# Designing an antibody against a nucleotidyltransferase domain protein

Target sequence: MNTTKHSLKLSQKEAVVKKISSYLHGECDEITAAYLFGSFVTEDSFADIDLGIITNVEPESSLNYELNLESKLERVIKYPMDIRIINRAPLSFCQSVIRNGRIVVDRDPNMRADFEGLILKKYFDFAPFHRRYLQEVINAPI

Starting antibody Fv: VH: QVQLQQSGPELVRPGVSVKISCKGSGYTFTNSNTHWVKQSHAESLEWIGVIDSRTGWTNYNQKFKDKATMTVDISSSTAYLELARLTSEDSAIYYCARKKKLPPALAYWGQGTLVTVSS VL: DIVMTQTPKFLLVSAGDKVTITCKASQSIGNDLTWYQQKPGQSPKLLIYYASKRYTGVPDRFTGSGYGTDFTFTISTVQAEDLAVYFCQQNLEEPRTFGGGTKVEIK

Backbone model:
Amino acid sequence: MNTTKHSLKLSQKEAVVKKISSYLHGECDEITAAYLFGSFVTEDSFADIDLGIITNVEPESSLNYELNLESKLERVIKYPMDIRIINRAPLSFCQSVIRNGRIVVDRDPNMRADFEGLILKKYFDFAPFHRRYLQEVINAPI
Amino acid sequence: QVQLQQSGPELVRPGVSVKISCKGSGYTFTNSNTHWVKQSHAESLEWIGVIDSRTGWTNYNQKFKDKATMTVDISSSTAYLELARLTSEDSAIYYCARKKKLPPALAYWGQGTLVTVSS
Amino acid sequence: DIVMTQTPKFLLVSAGDKVTITCKASQSIGNDLTWYQQKPGQSPKLLIYYASKRYTGVPDRFTGSGYGTDFTFTISTVQAEDLAVYFCQQNLEEPRTFGGGTKVEIK
């Protein structure tokens, strides 16, 4: 399979970001928020471009929606895409996207703030408490 | 049910401007983009452009970039198409249209607004 | 811009005939092809999206096929109410260009 790494200057990356944002605004009005994340955002080289999206509709198949949008964007921007709907993705994944992601679509800032707030609250309340609780239970006298 | 109601016919002189309205109902107006399409003849449809009602973002067919201006008024759920410096070549039926949420195709169309430019 | 070449421009047929209309894209558009029907005095109506998927309420006699650059629209047994102009449109990228249309008349 294709394992090609790409390396782009900052100005070239910004041109790609603008293309993605423009496509999502024009073609994907069901996407209320979108984040670029992963190595495209954080590193000098990348194999694909990771996109997390929040939609205002529930597709019949999230996988089919994601693959179709990947196919469309790849034909337009000429780079491999990895697209994931995050409306109900696993908590740790959503937190990773929110923490490390760059917003490229923001049609409903209040909804996005509410989503981010809820994910962060659940992640920090659950993850560190759960690990600490398990540690205390494991070490407790039986 | 989604409905798109356009403003009535316009008969205008060359050189003036016209502003066509498209009022949406039956869905939240801000949840989808509005497209505009020109029909010069029964067998001629041309895509003019698209406007994102929430952000005001627009993209125009290059052919219409200096002719057409799209705007929205969220409070009245109305999209507008303004056509400038009209000539006889601008005589056409103008449609607004919107997609249903997931299929990419334009499922909802206004009734059309006839613009006639007479010399 | 992606050019959509639609043929034929005109068909005169009898009720019960099979109608075949083609669209050719100037570059690959995958399955991002839509077919519309416009009856006299009406707005366009969506018939088929993603090249082959019927929109809600569209009768089985309307079918579409194709992928890449070559697309076909078929009315298997044409009826009197199918008198209309038919258009293809590509939905891959803006501008969302249309084919030149095909006028179907029934004897």

The target is a polymerase beta nucleotidyltransferase domain-containing protein, or possibly one domain of it. The site includes target S22, H25, G26, E27, Y65, N68, K72 and R75 in helices, and D29, E30, V57, P59, R107 and D108 in loops.

Antibody residues are marked heavy or light, and numbering is sequential along each chain. All structures and binding effects described here are computed by a predictive model, not measured in a laboratory. Each design is compared with the baseline, the best design up to that point.

## CDR-H2 and CDR-L3

Problem 1. What does heavy R54M do in CDR-H2?

Solution. Predicted affinity falls sharply. The arginine lies against target R107 and D108 and forms a salt bridge with D108. With methionine, the model cannot place the antibody reliably, which suggests that the charge pair is an anchor. Arginine stays.

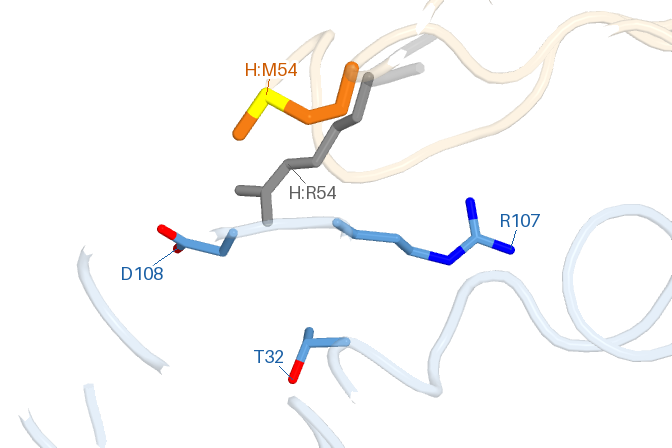
Heavy R54M near target T32, R107 and D108, with the old side chain gray, the new one orange and target residues blue. The close-ups each come from a single predicted structure, whose polar contacts are dashed; the text follows the consensus of the predictions, so the two can differ.

Problem 2. How does light E94Q fare in CDR-L3?

Solution. Predicted affinity rises, and this design becomes the baseline. The glutamate sits close to target E27, another negative charge. Glutamine rests against target G26 and E27, hydrogen bonding to E27 and the backbone of G26. Trading repulsion for hydrogen bonds probably outweighs the lost packing between light R96 and target E27.

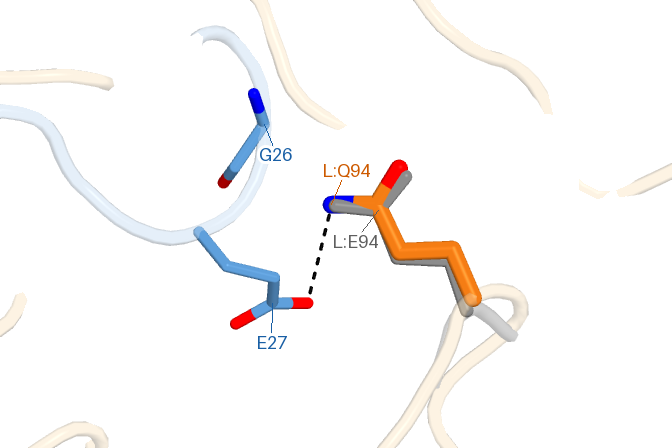
Light E94Q beside target G26 and E27.

## CDR-H3 and CDR-H1

Problem 3. What follows from heavy A105P in CDR-H3?

Solution. The substitution is predicted to be tolerated, with no clear gain, and is not kept. Neither residue makes steady contact with the target, and the loop apparently accommodates the stiffer proline.

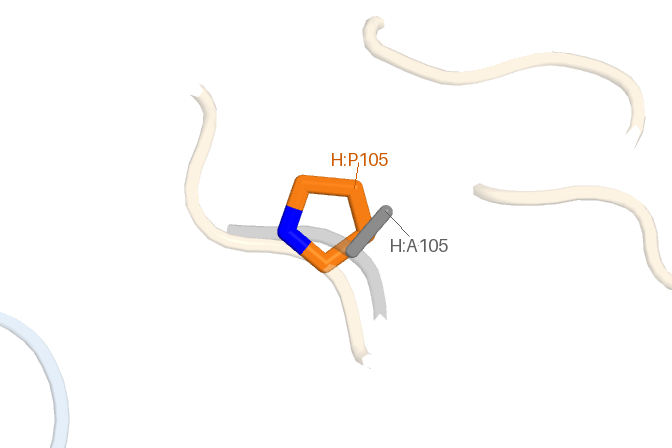
Heavy A105P, with no target residue close enough to show.

Problem 4. How do heavy N31Y and N33D act together in CDR-H1?

Solution. The design greatly underperforms in silico and is dropped. Heavy N31 only grazes target D29 and N56. Heavy N33 hydrogen bonds to the backbone of target H25 and lies against target D29, which it also bonds through its own backbone. The variant has no dependable binding pose. Aspartate may be repelled by target D29, but the bulky tyrosine could share the blame.

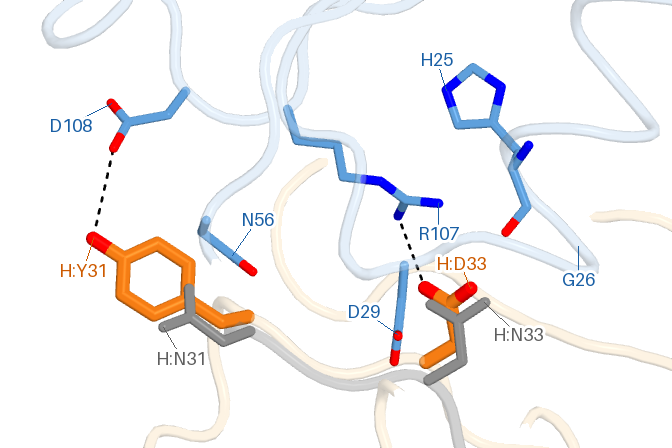
Heavy N31Y and N33D among target H25, G26, D29, N56, R107 and D108.

Problem 5. What is the effect of heavy L102W in CDR-H3?

Solution. Predicted affinity decreases, so leucine remains. It nestles among target E30, V57, P59 and Y65, whereas tryptophan keeps only Y65. The broad, rigid ring seems a poorer fit for this largely nonpolar patch.

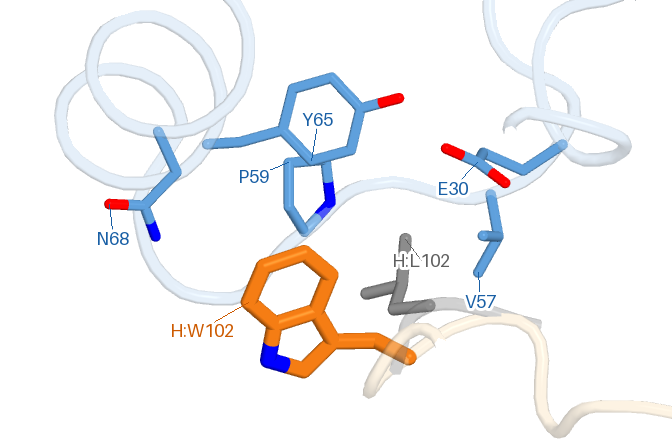
Heavy L102W with target E30, V57, P59, Y65 and N68.

Problem 6. How does heavy N33T in CDR-H1 compare with the baseline?

Solution. It is predicted to be severely damaging and is discarded. Asparagine engages target D29 and the backbone of H25, while the threonine design yields no trustworthy complex. Threonine is also neutral and polar, so the reach and shape of the amide probably matter.

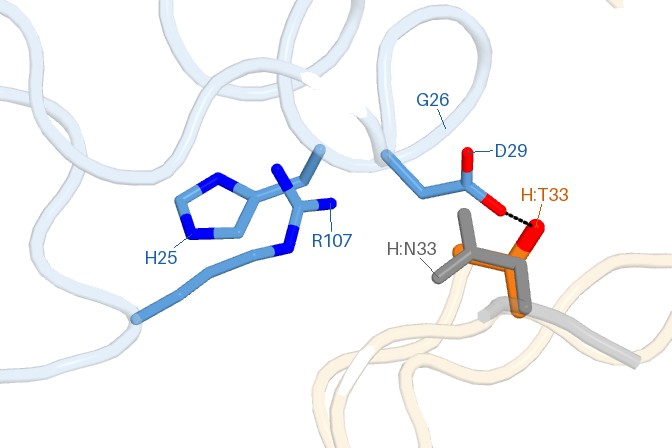
Heavy N33T near target H25, G26, D29 and R107.

Problem 7. What happens with heavy P104L in CDR-H3?

Solution. Predicted affinity falls, and the baseline stands. Proline merely brushes target K72, while leucine packs against it. Light D32 also gains a salt bridge to target R75, but heavy L102 loses its packing against target E30. Proline may support a loop shape worth more than the added contacts.

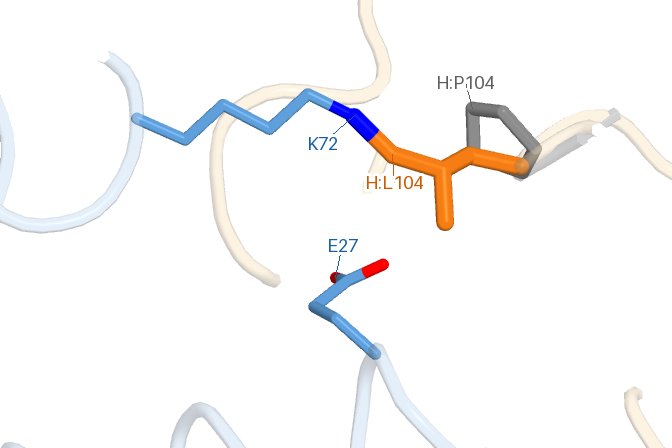
Heavy P104L beside target E27 and K72.

## CDR-L3 and the heavy loops

Problem 8. What does light R96S do in CDR-L3?

Solution. This design underperforms in silico and is set aside. Arginine forms a salt bridge with target E27, whereas the short, neutral serine makes no lasting contact. The bridge from heavy K99 to target E30 disappears too. This acidic stretch appears to favor long, positively charged partners.

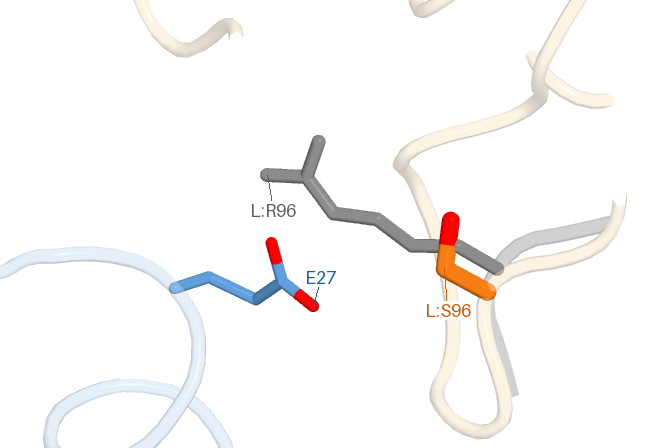
Light R96S next to target E27.

Problem 9. How does heavy N33D in CDR-H1 fare alongside light L92R in CDR-L3?

Solution. Predicted affinity decreases steeply, and neither substitution is kept. Light L92 lies against target K72 and R75, and its backbone hydrogen bonds to target Y23. The variant cannot be positioned with confidence. Both changes plausibly bring like charges together, arginine near target K72 and R75 and aspartate near target D29, but their effects cannot be separated.

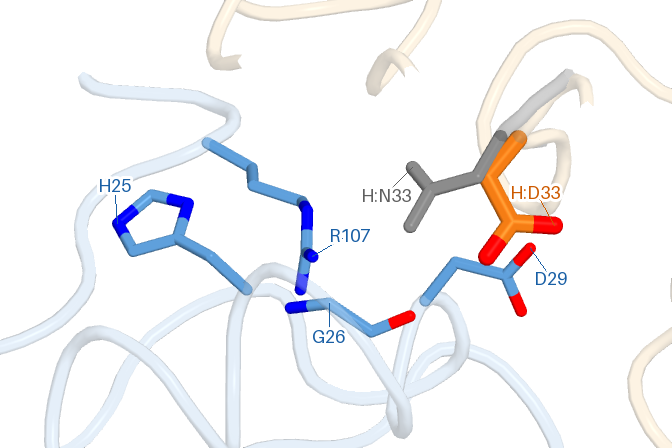
Heavy N33D, with the variant laid onto the earlier design's pose, near target H25, G26, D29 and R107.

Problem 10. What results from heavy N33S in CDR-H1 with heavy K99R in CDR-H3?

Solution. The pair is predicted to be highly damaging and is dropped. In the baseline, heavy N33 and K99 both touch target D29, and the lysine forms a salt bridge with target E30. The variant's binding pose is uncertain. Serine may be too short, consistent with the other designs lacking this asparagine, though the bulkier arginine may also contribute.

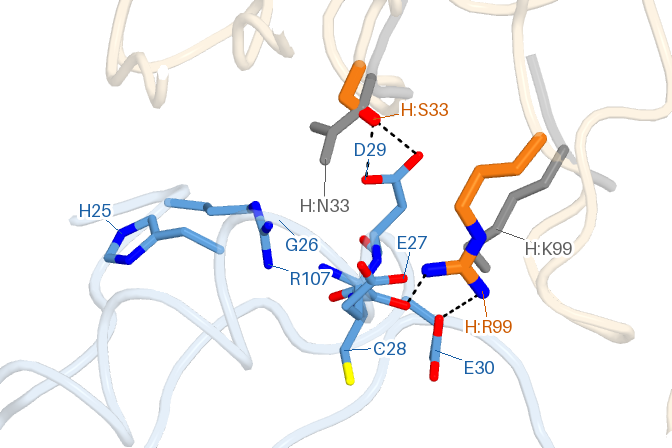
Heavy N33S and K99R with target H25 through E30 and R107.

Problem 11. How do heavy S32Y in CDR-H1 and light N91S in CDR-L3 act together?

Solution. Predicted affinity increases, and both enter the baseline. Before and after, heavy position 32 only skims target D29, as light position 91 does target E27. Elsewhere, light Y50 gains a hydrogen bond to target K72. The benefit may come from a subtle repositioning of the loops, and neither substitution can be credited alone.

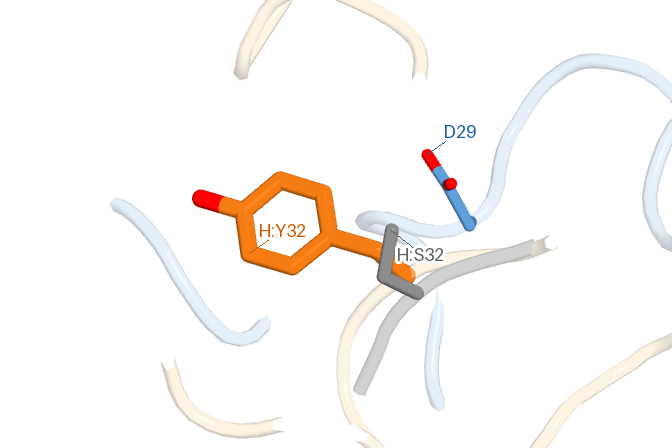
Heavy S32Y beside target D29.

## The backbones of CDR-H3 and CDR-H2

Problem 12. What is the effect of heavy P103G in CDR-H3?

Solution. The design outperforms the baseline in silico and replaces it. Neither residue steadily touches the target. Heavy N33 gains a hydrogen bond to target D29, while heavy K99 loses a salt bridge to that residue. Glycine's flexibility may let the loop settle differently, but the contacts do not clearly explain the gain.

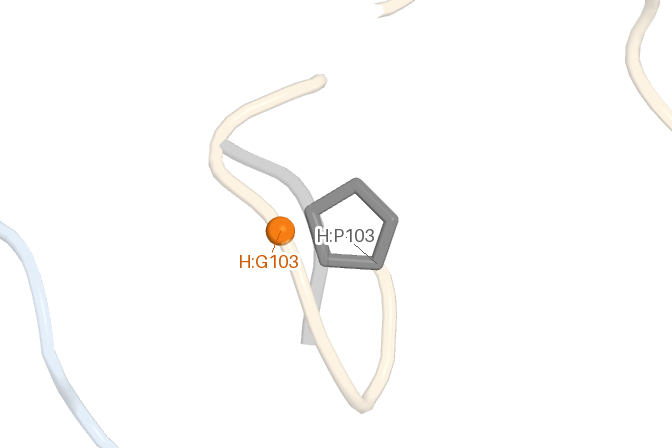
Heavy P103G, with no target residue near enough to draw.

Problem 13. What happens with heavy S53P in CDR-H2 plus heavy A105P in CDR-H3?

Solution. Predicted affinity is about unchanged, and the baseline stays. Neither position holds a stable target contact before or after. Heavy K99 gains a hydrogen bond to the backbone of target E27 but stops packing against target D29, and heavy N33 loses its bond to the backbone of target G26. These shifts may roughly cancel.

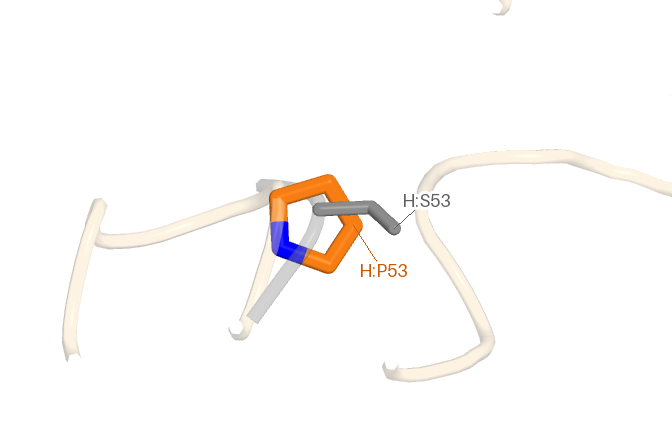
Heavy S53P from the paired design, with no target residue close enough to show.

Problem 14. How does heavy S53P fare alone?

Solution. It is predicted to be tolerated, without advantage, and is not carried forward. Like serine, proline makes no steady target contact. Heavy N33 loses hydrogen bonds to target R107 and the backbone of target G26, suggesting that these particular bonds are dispensable.

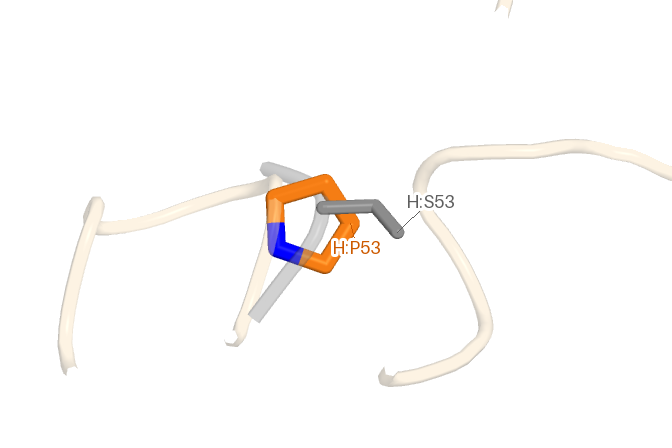
Heavy S53P alone, with no target residue within drawing range.

## The whole interface

The best design overall is design 12: VH: QVQLQQSGPELVRPGVSVKISCKGSGYTFTNYNTHWVKQSHAESLEWIGVIDSRTGWTNYNQKFKDKATMTVDISSSTAYLELARLTSEDSAIYYCARKKKLGPALAYWGQGTLVTVSS VL: DIVMTQTPKFLLVSAGDKVTITCKASQSIGNDLTWYQQKPGQSPKLLIYYASKRYTGVPDRFTGSGYGTDFTFTISTVQAEDLAVYFCQQSLEQPRTFGGGTKVEIK

It carries heavy S32Y and P103G with light N91S and E94Q, and it greatly outperforms the starting antibody in silico, with a confidently modelled interface.

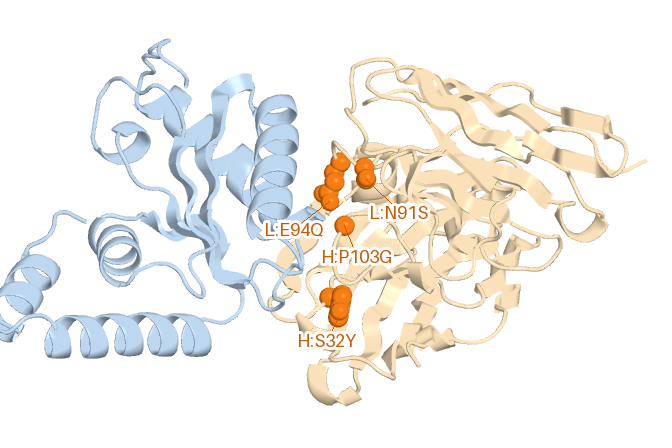
The final complex, with the target pale blue, the antibody pale orange and side chains that differ from the start as orange spheres.

The predictions favor complementary charges: heavy R54 with target D108, heavy K99 with target E30, and light R96 with target E27. Heavy D52 and light D32 likewise pair with target R107 and K72, though neither is varied here. Neutral amides are favored at heavy N33 and light Q94, facing the target stretch from H25 to D29.

For packing, the modelled interface uses heavy L102 against target V57, P59 and Y65, heavy W57 against target S22, H25 and G26, and light L92 against target K72, R75 and V76. Loop residues with little direct contact also count, with glycine preferred at heavy 103 and proline at heavy 104.

The predictions argue against replacing heavy N33, removing the charge of heavy R54 or light R96, enlarging heavy L102 to tryptophan, or placing an acidic side chain beside target E27.